The starting design is a 113-residue nanobody that lays its three CDR loops against a GFA family protein from Pseudomonadota. All the structures and binding effects described here come from computation, and none has been measured.

Target sequence: MQRTARCHCGNLTVECRGEPVNVFMCHCEMCQRRTGTAFNLGAWFPQGDVKISGPRKSYQRSGELGAQWTFQFCPNCGTSVCWTLESVFPDQVGVAVGCFADPGFPAPTLSFYGARRHAWLTQPAATPSHLGTLGSELE

Starting nanobody, numbered sequentially along the chain: DVQLQASGGGSVQAGGSLRLSCVASQNIRRFISMGWYRQVPGSQRERVALIGPTSAHYAGSVEGRFTISRDNAKNSIYLQMNNLKPEDSAVYYCRANDWGSYWGQGTQVTVSS

Folding the sequences together gives this model.
């Protein structure tokens, strides 16, 4: 199975082979601001299964736990399509699920920062939800 | 703390099989991914297999020969290694990730010609 994520204008593409390792929701403030929507819906893929093509720029930021995030976005249209978190996932690439524009993409299996989730937003059934920061326990 | 204990290594002739086990001290459903890595002296650890809630992924060199699986009830993952080659000789480590990264102790796999 192959899927292609694209930025808004189509110049930046990310080809992904196989199924994602994980699909997750993140409601933290950083993800809301970066995406311009109520949450980030992301998927992790092994680096060897990902091919990034086209022009892109990087934005680096320290996360709440000090880990260094690198986000790739299209310089023409601004869409943030993929990212890495080298200190934690040195062999994986995260991809914005919305950039696949595929309603058949697998549903999230984890949700983070539930305490910052918009009150009107319902999560898929049986999605484990962390109330707080990265690494908090499930309940 | 997350503790991971790997076992099942050993010596085998080329063409043989081994099964590695990794037991976590915590509920493995909390992890974004778990996996097996291997390292020969003087080299970086390389990914062999990853497993998440929905799928498993393999390095090209082991695809079709190795199978990763998970058993949530036993808080364990496994690596079934078939048709072993001398190139598969390494110390094998299990790994788990939430937003932290946790490594088990290695287990030696030695494949002789």
């Amino acid at each position: 199975m192959q899927r292609t994520a694209r930025c808004h204008c189509g110049n930046l593409t990310v080809e992904c082979r196989g199924e994602p390792v994980n699909v997750f929701m993140c409601h933290c403030e950083m993800c809301q601001r970066r995406t311009g929507t109520a949450f980030n819906l992301g998927a992790w893929f092994p680096q060897g299964d990902v091919k990034i093509s086209g022009p892109r720029k990087s934005y680096q930021r320290s996360g709440e736990l000090g880990a260094q995030w690198t986000f790739q976005f299209c310089p023409n249209c601004g869409t943030s399509v993929c990212w890495t978190l080298e200190s934690v996932f040195p062999d994986q690439v995260g991809v914005a699920v919305g950039c696949f524009a595929d309603p058949g993409f697998p549903a999230p299996t984890l949700s983070f920062y539930g305490a910052r989730r918009h009150a009107w937003l319902t999560q898929p059934a049986a999605t484990p939800s962390h109330l707080g920061t990265l690494g908090s326990e499930l309940e | 703390d997350v503790q991971l204990q790997a076992s099942g290594g050993g010596s085998v002739q080329a063409g043989g099989s081994l099964r590695l086990s990794c037991v976590a001290s915590q509920n493995i459903r909390r992890f974004i991914s778990m996996g097996w890595y291997r390292q020969v002296p003087g080299s970086q650890r390389e990914r062999v297999a990853l497993i998440g809630p929905t799928s498993a992924h393999y390095a090209g060199s082991v695809e079709g020969r190795f199978t990763i699986s998970r058993d949530n009830a036993k808080n364990s993952i496994y690596l079934q290694m078939n048709n072993l080659k001398p190139e598969d000789s390494a110390v094998y480590y299990c790994r788990a990730n939430d937003w932290g990264s946790y490594w088990g102790q290695g287990t030696q796999v030695t494949v002789s010609s």

The binder's Ile32 in CDR1 and Trp99 in CDR3 share a hydrophobic patch that includes the target's Trp44, Phe89 and Phe112. CDR2 runs alongside target residues Glu19 to Asn22, and the binder's framework Arg47 forms a salt bridge with the target's Asp91. Each trial mutates the parent sequence, meaning the best design so far.

## Trial 1: position 33

What does S33N do in CDR1? It is predicted to be harmless, with no clear gain. Serine hydrogen-bonds to the target's Gln92, whereas the larger asparagine rests against the target's Val21. The exchange appears roughly even, and the parent sequence stays.

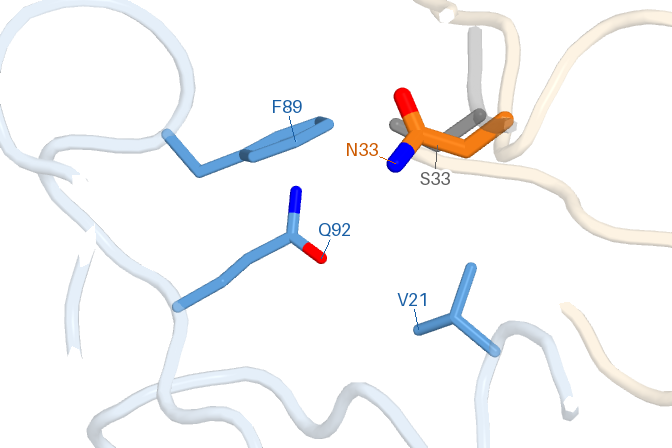
S33N near the target's Val21, Phe89 and Gln92, with the old side chain gray, the new one orange and target residues blue. Throughout, dashed lines are the polar contacts of just the one model drawn; the description keeps to bonds found in a majority of the models.

## Trial 2: position 57

How does H57K fare in CDR2? Predicted affinity decreases sharply. Histidine hydrogen-bonds to the target's Asp49 and Glu19 backbone while lying against Val21 and Pro46. Lysine might seem suited to these acidic neighbors, but this variant cannot be placed reliably on the target, so the cause is unclear.

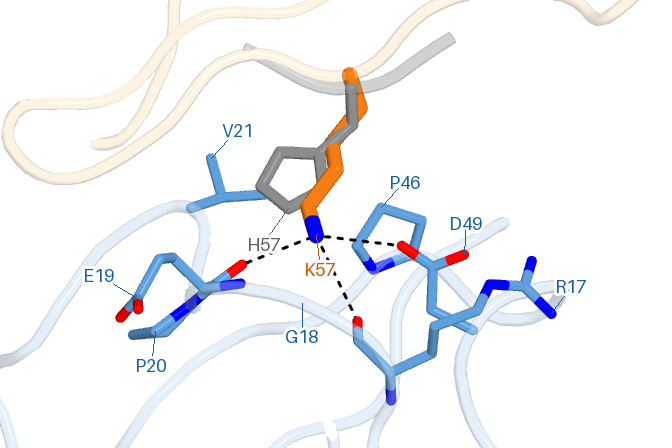
H57K beside the target's Glu19, Val21, Pro46 and Asp49.

## Trial 3: positions 33 and 55

What if S33N is paired with S55T in CDR2? The predicted effect is negative. The binder's Ser55 touches the target's Glu19 and hydrogen-bonds to the Pro20 backbone, but the variant's placement is uncertain. Since S33N alone is neutral, threonine's extra methyl group may be the difficulty, at least in this pairing.

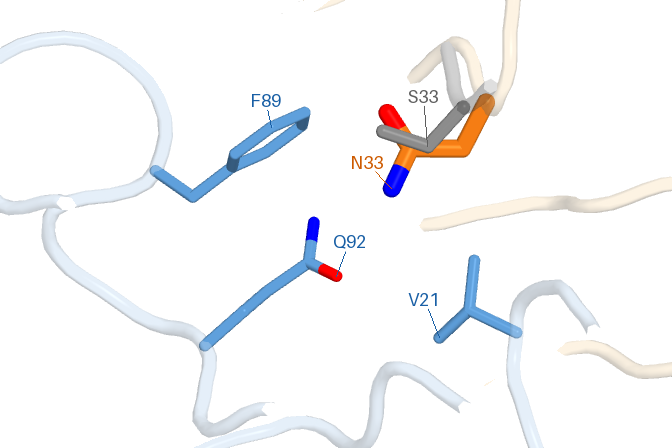
S33N near the target's Val21, Phe89 and Gln92, with the variant laid onto the earlier pose.

## Trial 4: positions 32 and 57

What comes of I32F with H57K? The pair is computed to be strongly unfavorable. The binder's Ile32 sits among the target's Asn22, Trp44, Phe89 and Phe112, and no dependable arrangement emerges for the variant. H57K alone does similarly, so this says little about phenylalanine.

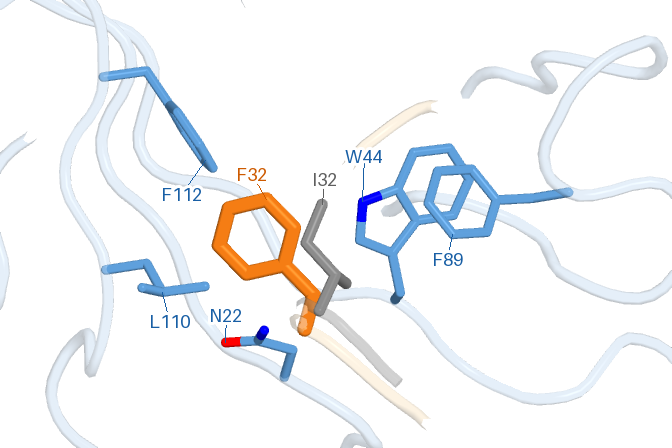
I32F among the target's Asn22, Trp44, Phe89 and Phe112, with the variant laid onto the earlier pose.

## Trial 5: positions 29 and 32

How does CDR1 respond to R29D with I32F? Predicted affinity increases, and this becomes the parent sequence. The binder's Phe32 keeps isoleucine's contacts and also reaches the target's Phe24, Leu110 and Leu134, plausibly filling the hydrophobic patch better. Position 29 only grazes the target's Leu110, before and after.

Elsewhere, the binder's Arg47 gains a hydrogen bond to the target's Asp91 backbone, while its Trp99 leaves the target's Trp44. The credit belongs to the two mutations jointly.

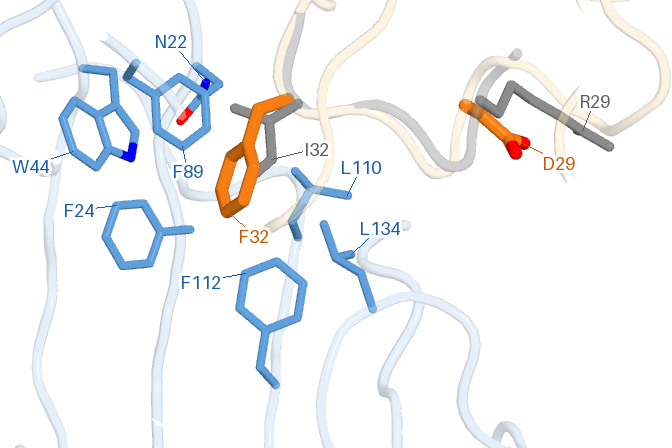
I32F and R29D with the target's Phe24, Trp44, Phe89, Leu110, Phe112 and Leu134.

## Trial 6: position 33

What does S33N do on the new parent sequence? Here it is predicted to be harmful. Asparagine again trades the hydrogen bond with the target's Gln92 for contact with Val21, but now the binder's Arg47 also loses its bond to the target's Asp91 backbone. That added loss may tip a previously even exchange.

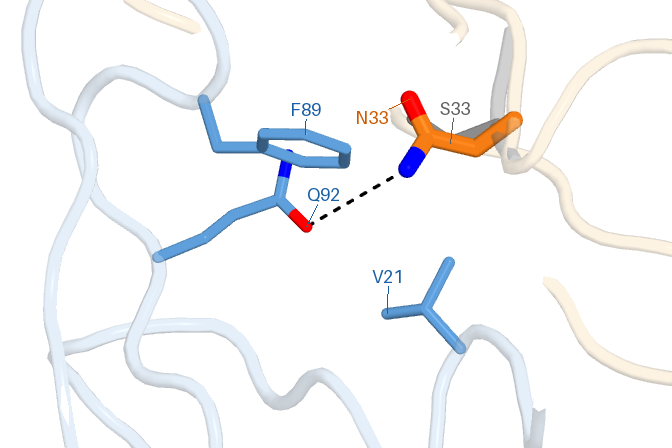
S33N beside the target's Val21, Phe89 and Gln92.

## Trial 7: position 97

How does N97G affect CDR3? The predicted effect is negative. Asparagine hydrogen-bonds to the target's Val88 backbone and leans on Phe89, while glycine makes no lasting contact and may loosen the loop. The binder's Arg47 also loses its hydrogen bond to the target's Asp91 backbone.

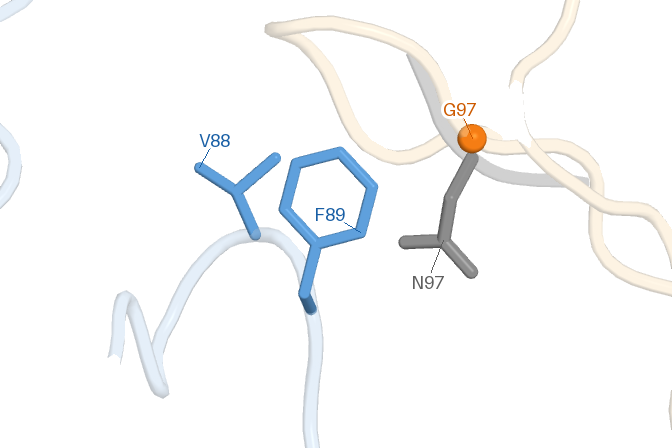
N97G next to the target's Val88 and Phe89.

## Trial 8: positions 33 and 57

What happens when S33N and H57K come together? Predicted affinity decreases greatly. In the parent sequence, Ser33 bonds to the target's Gln92, and His57 meets the target's Glu19 backbone and Pro46. The variant's position is too uncertain to show what replaces these contacts.

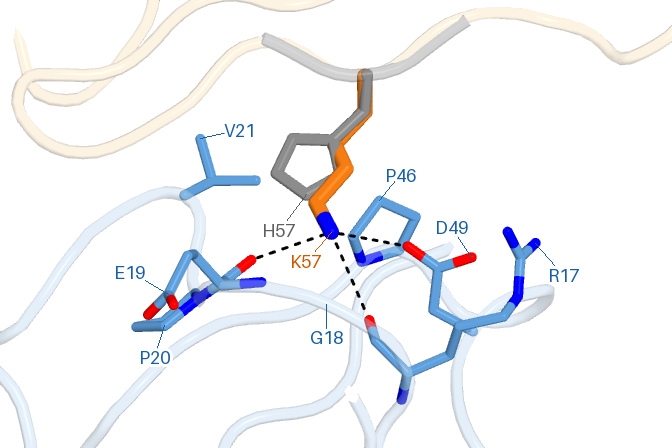
H57K near the target's Glu19, Pro46 and Asp49.

## Trial 9: position 95

What is the effect of R95V in CDR3? It is computed to be unfavorable. Arginine hydrogen-bonds to the target's Val88 backbone, which a short, nonpolar valine side chain cannot do, and no consistent contact takes its place. The bond from the binder's Arg47 to the target's Asp91 backbone goes too.

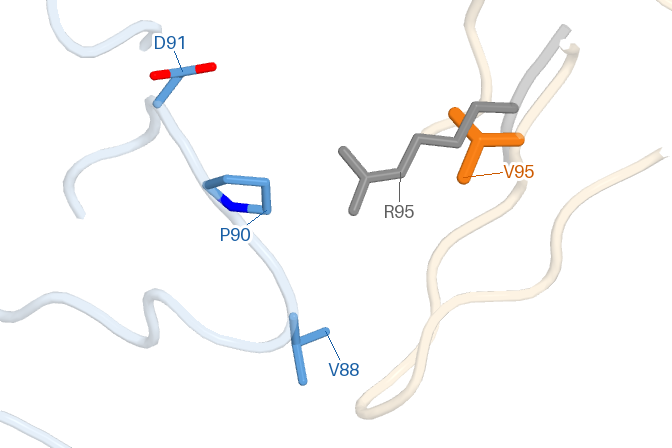
R95V beside the target's Val88, Pro90 and Asp91.

## Trial 10: position 30

Where does R30I in CDR1 lead? Predicted affinity decreases. Arginine only brushes the target's Leu134 and Gly135, and isoleucine is similarly marginal against Leu110 and Leu134. The binder's Trp99 loses a hydrogen bond to the target's Thr133, so the cost may be indirect.

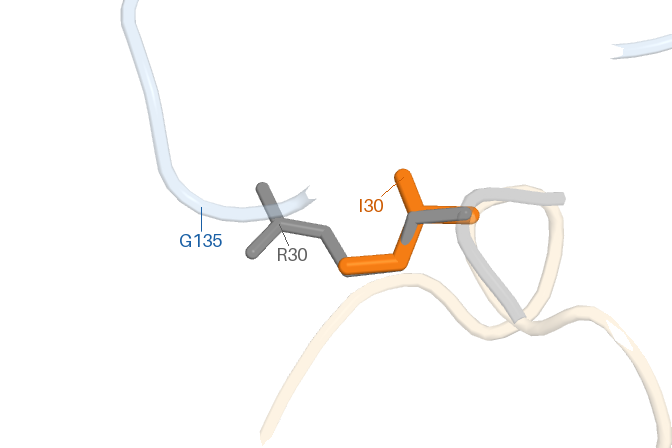
R30I near the target's Gly135.

## Trial 11: position 57

How does H57K alone fare on the current parent sequence? It is predicted to be helpful and is carried forward. Lysine keeps histidine's contacts with the target's Glu19 backbone and Pro46, and adds contact with Val21 and a salt bridge to Asp49. The binder's Thr54 settles against the target's Pro20 and Pro106. The binder's Arg47 swaps its salt bridge with the target's Asp91 for a bond to the Pro90 backbone, and the binder's Asn97 lets go of the target's Val88 and Phe89.

Lysine's reach and charge seem to suit this acidic site, but only in the right background. This sequence differs from trial 4 only by R29D, and from trial 8 only by keeping Ser33. Both therefore appear to matter, although the faint contact of the binder's Asp29 does not explain its role.

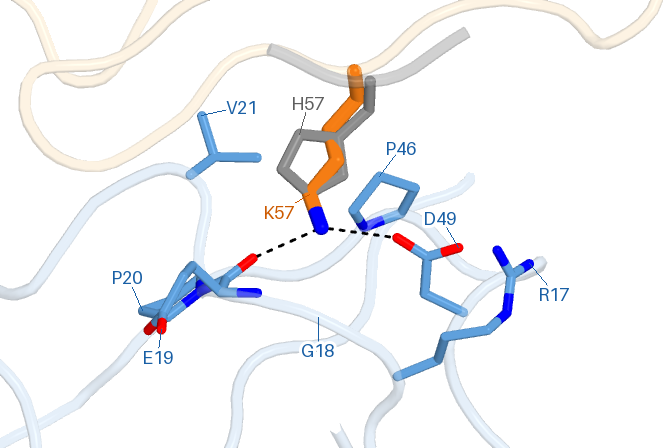
H57K with the target's Glu19, Val21, Pro46 and Asp49.

## Trial 12: positions 33 and 98

What do S33Y in CDR1 and D98Y in CDR3 do together? The predicted effect is strongly negative. The binder's Ser33 now just skims the target's Val21, and its Asp98 lies against the target's Leu134. The variant has no reliable placement. Two bulky rings may crowd the interface, but neither can be blamed separately.

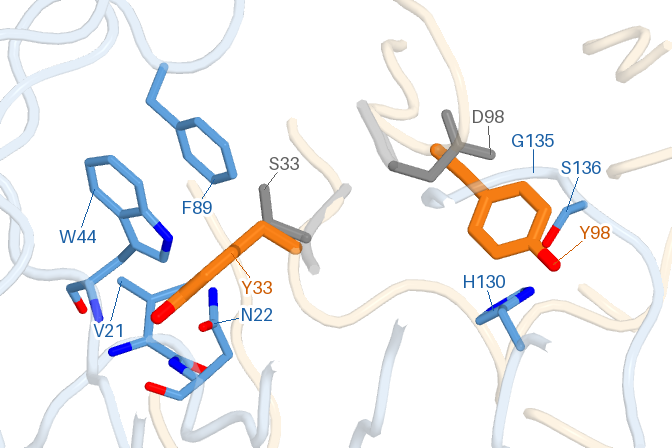
S33Y and D98Y near the target's Val21, Phe89 and His130, with the variant laid onto the earlier pose.

## Trial 13: positions 31 and 54

What follows from F31V in CDR1 with T54R in CDR2? They are computed to be highly unfavorable. The binder's Phe31 hardly reaches the target's Leu110, while its Thr54 nestles against the target's Pro20 and Pro106 and pairs backbones with Val21. A long arginine may not fit there, but the variant's placement is uncertain and either mutation could be responsible.

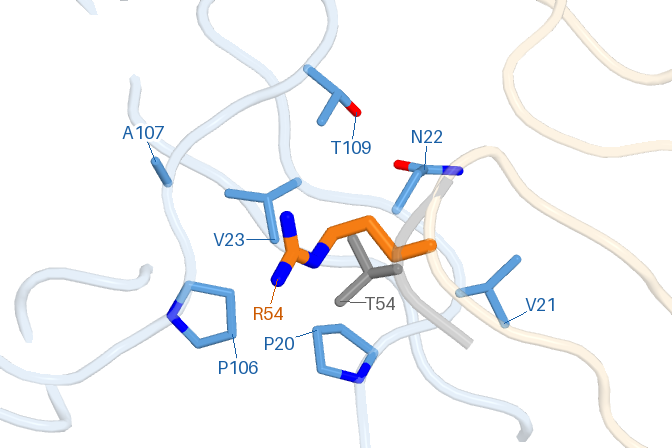
T54R among the target's Pro20, Val21, Asn22 and Pro106.

## Trial 14: position 53

How does P53I change CDR2? Predicted affinity decreases. Proline rests against the target's Asn22 and Thr109. Isoleucine, which has the backbone NH that proline lacks, makes backbone hydrogen bonds with the target's Val21 and Asn22 and touches Thr109 and Leu110. The binder's Ser55 and Lys57 also gain bonds to the target's backbone.

However, the binder's Phe32 gives up side-chain contact with the target's Asn22, Trp44 and Leu110 while gaining Val88. The new interactions apparently do not repay that shift.

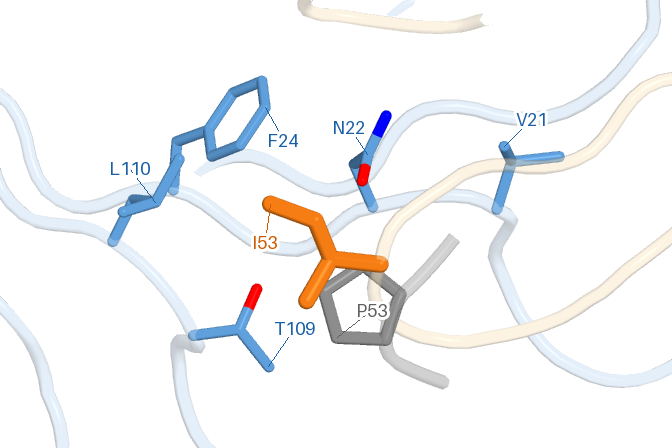
P53I beside the target's Val21, Asn22, Thr109 and Leu110.

## Trial 15: position 30

What does R30Q do? It is predicted to be very harmful. Arginine and glutamine both make only glancing contact around the target's Leu110 and His130, and the binder's Asn97 even regains its bond to the target's Val88 backbone. The contacts do not explain this result, though both replacements tried at position 30 remove a positive charge.

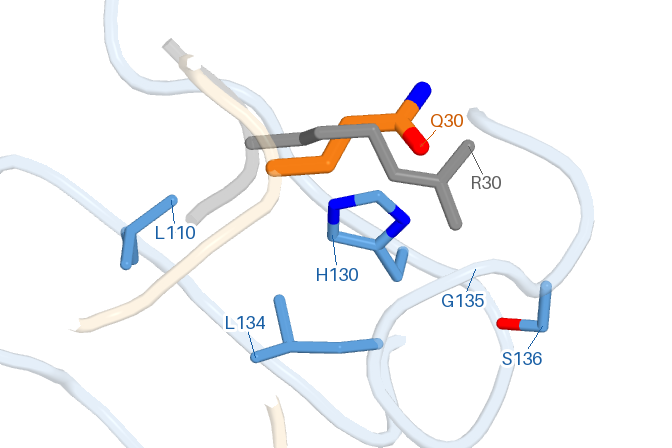
R30Q near the target's Leu110, His130, Leu134 and Gly135.

## Trial 16: position 53

What is the outcome of P53F? The predicted effect is positive, and the mutation joins the parent sequence. Like isoleucine, phenylalanine adds backbone hydrogen bonds with the target's Val21 and Asn22, touches Thr109 and Leu110, and shifts the binder's Phe32 in the same way. Its ring also reaches the target's Phe24, while the binder's Thr54 gains contact with the target's Asn22 and a bond to the Val23 backbone. These additions probably separate the two outcomes, since removing proline is not enough.

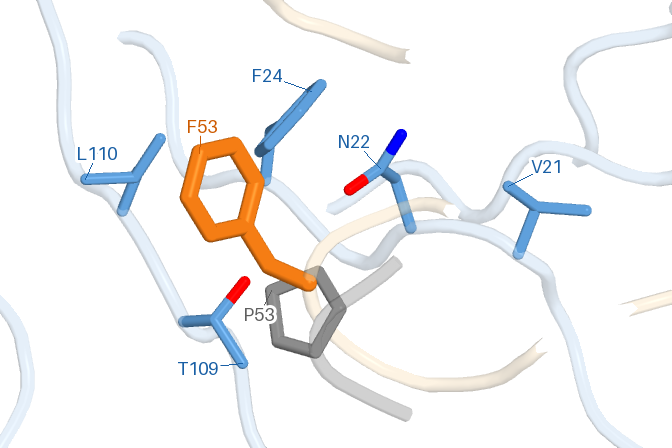
P53F with the target's Val21, Asn22, Phe24, Thr109 and Leu110.

## Trial 17: positions 50 and 54

How do L50Y and T54V fare in CDR2? Predicted affinity decreases steeply. Tyrosine keeps leucine's contact with the target's Val21 but loses Gln92. Valine resembles threonine in shape but lacks its hydroxyl, and the bond to the target's Val23 backbone disappears. The binder's Arg47, Ser55 and Lys57 also lose bonds to the target's backbone. This suggests a weakened polar network, though the mutations' shares cannot be separated.

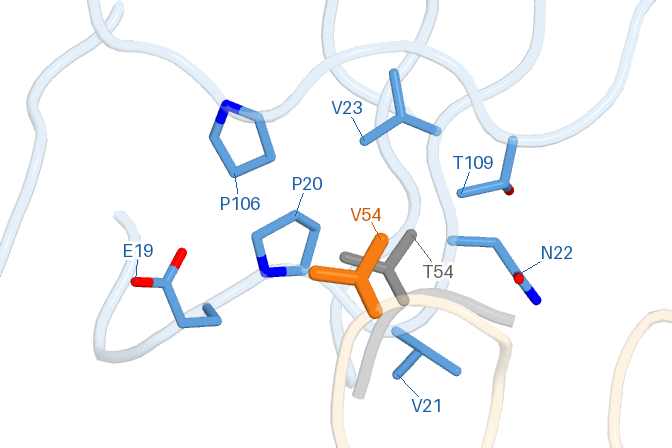
T54V among the target's Pro20, Val21, Asn22, Val23 and Pro106.

## Trial 18: position 31

What does F31S do in CDR1? It is computed to be severely unfavorable. The binder's Phe31 has only slight contact with the target's Leu134, yet the serine variant finds no dependable placement. Direct contacts do not account for this, and the ring may instead support the loop's shape.

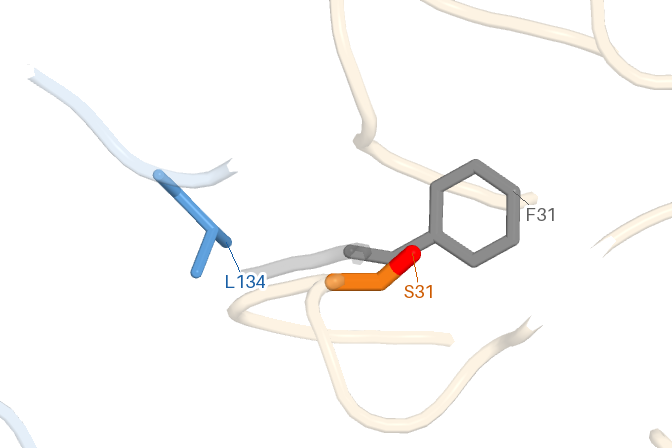
F31S near the target's Leu134, with the variant laid onto the earlier pose.

## What the predictions favor

The best design comes from trial 16 and carries R29D, I32F, P53F and H57K. Its interface is modelled with confidence, and its predicted affinity is far better than the starting design's.

Final sequence: DVQLQASGGGSVQAGGSLRLSCVASQNIDRFFSMGWYRQVPGSQRERVALIGFTSAKYAGSVEGRFTISRDNAKNSIYLQMNNLKPEDSAVYYCRANDWGSYWGQGTQVTVSS

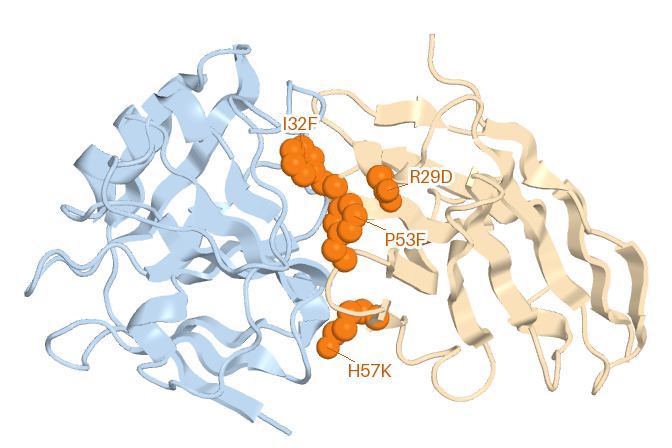
The final complex, with the target pale blue, the binder pale orange and side chains that differ from the start as orange spheres.

The predictions favor aromatic side chains on the target's hydrophobic surface. The binder's Phe32 and Phe53 both meet the target's Phe24, with Phe32 extending to Phe89 and Phe112 and Phe53 to Leu110. The binder's Trp99 covers the target's Leu65, Ala67, Leu85 and Val88.

They also favor hydrogen bonds from binder positions 53 to 55 to the backbone of the target's Pro20 to Val23, with small hydroxyl side chains at 54 and 55. Lysine at binder position 57 pairs with the target's Asp49, but helps only alongside Asp29 and Ser33, in a design that also has Phe32. Near the target's Pro90 to Gln92, the binder is best left with Arg47, Leu50, Arg95 and Asn97.

The predictions discourage enlarging the binder's Ser33, shortening its Arg95 or Asn97, and putting isoleucine at 53. They also argue against replacing its Arg30 or Phe31, which appear to matter despite making little contact with the target.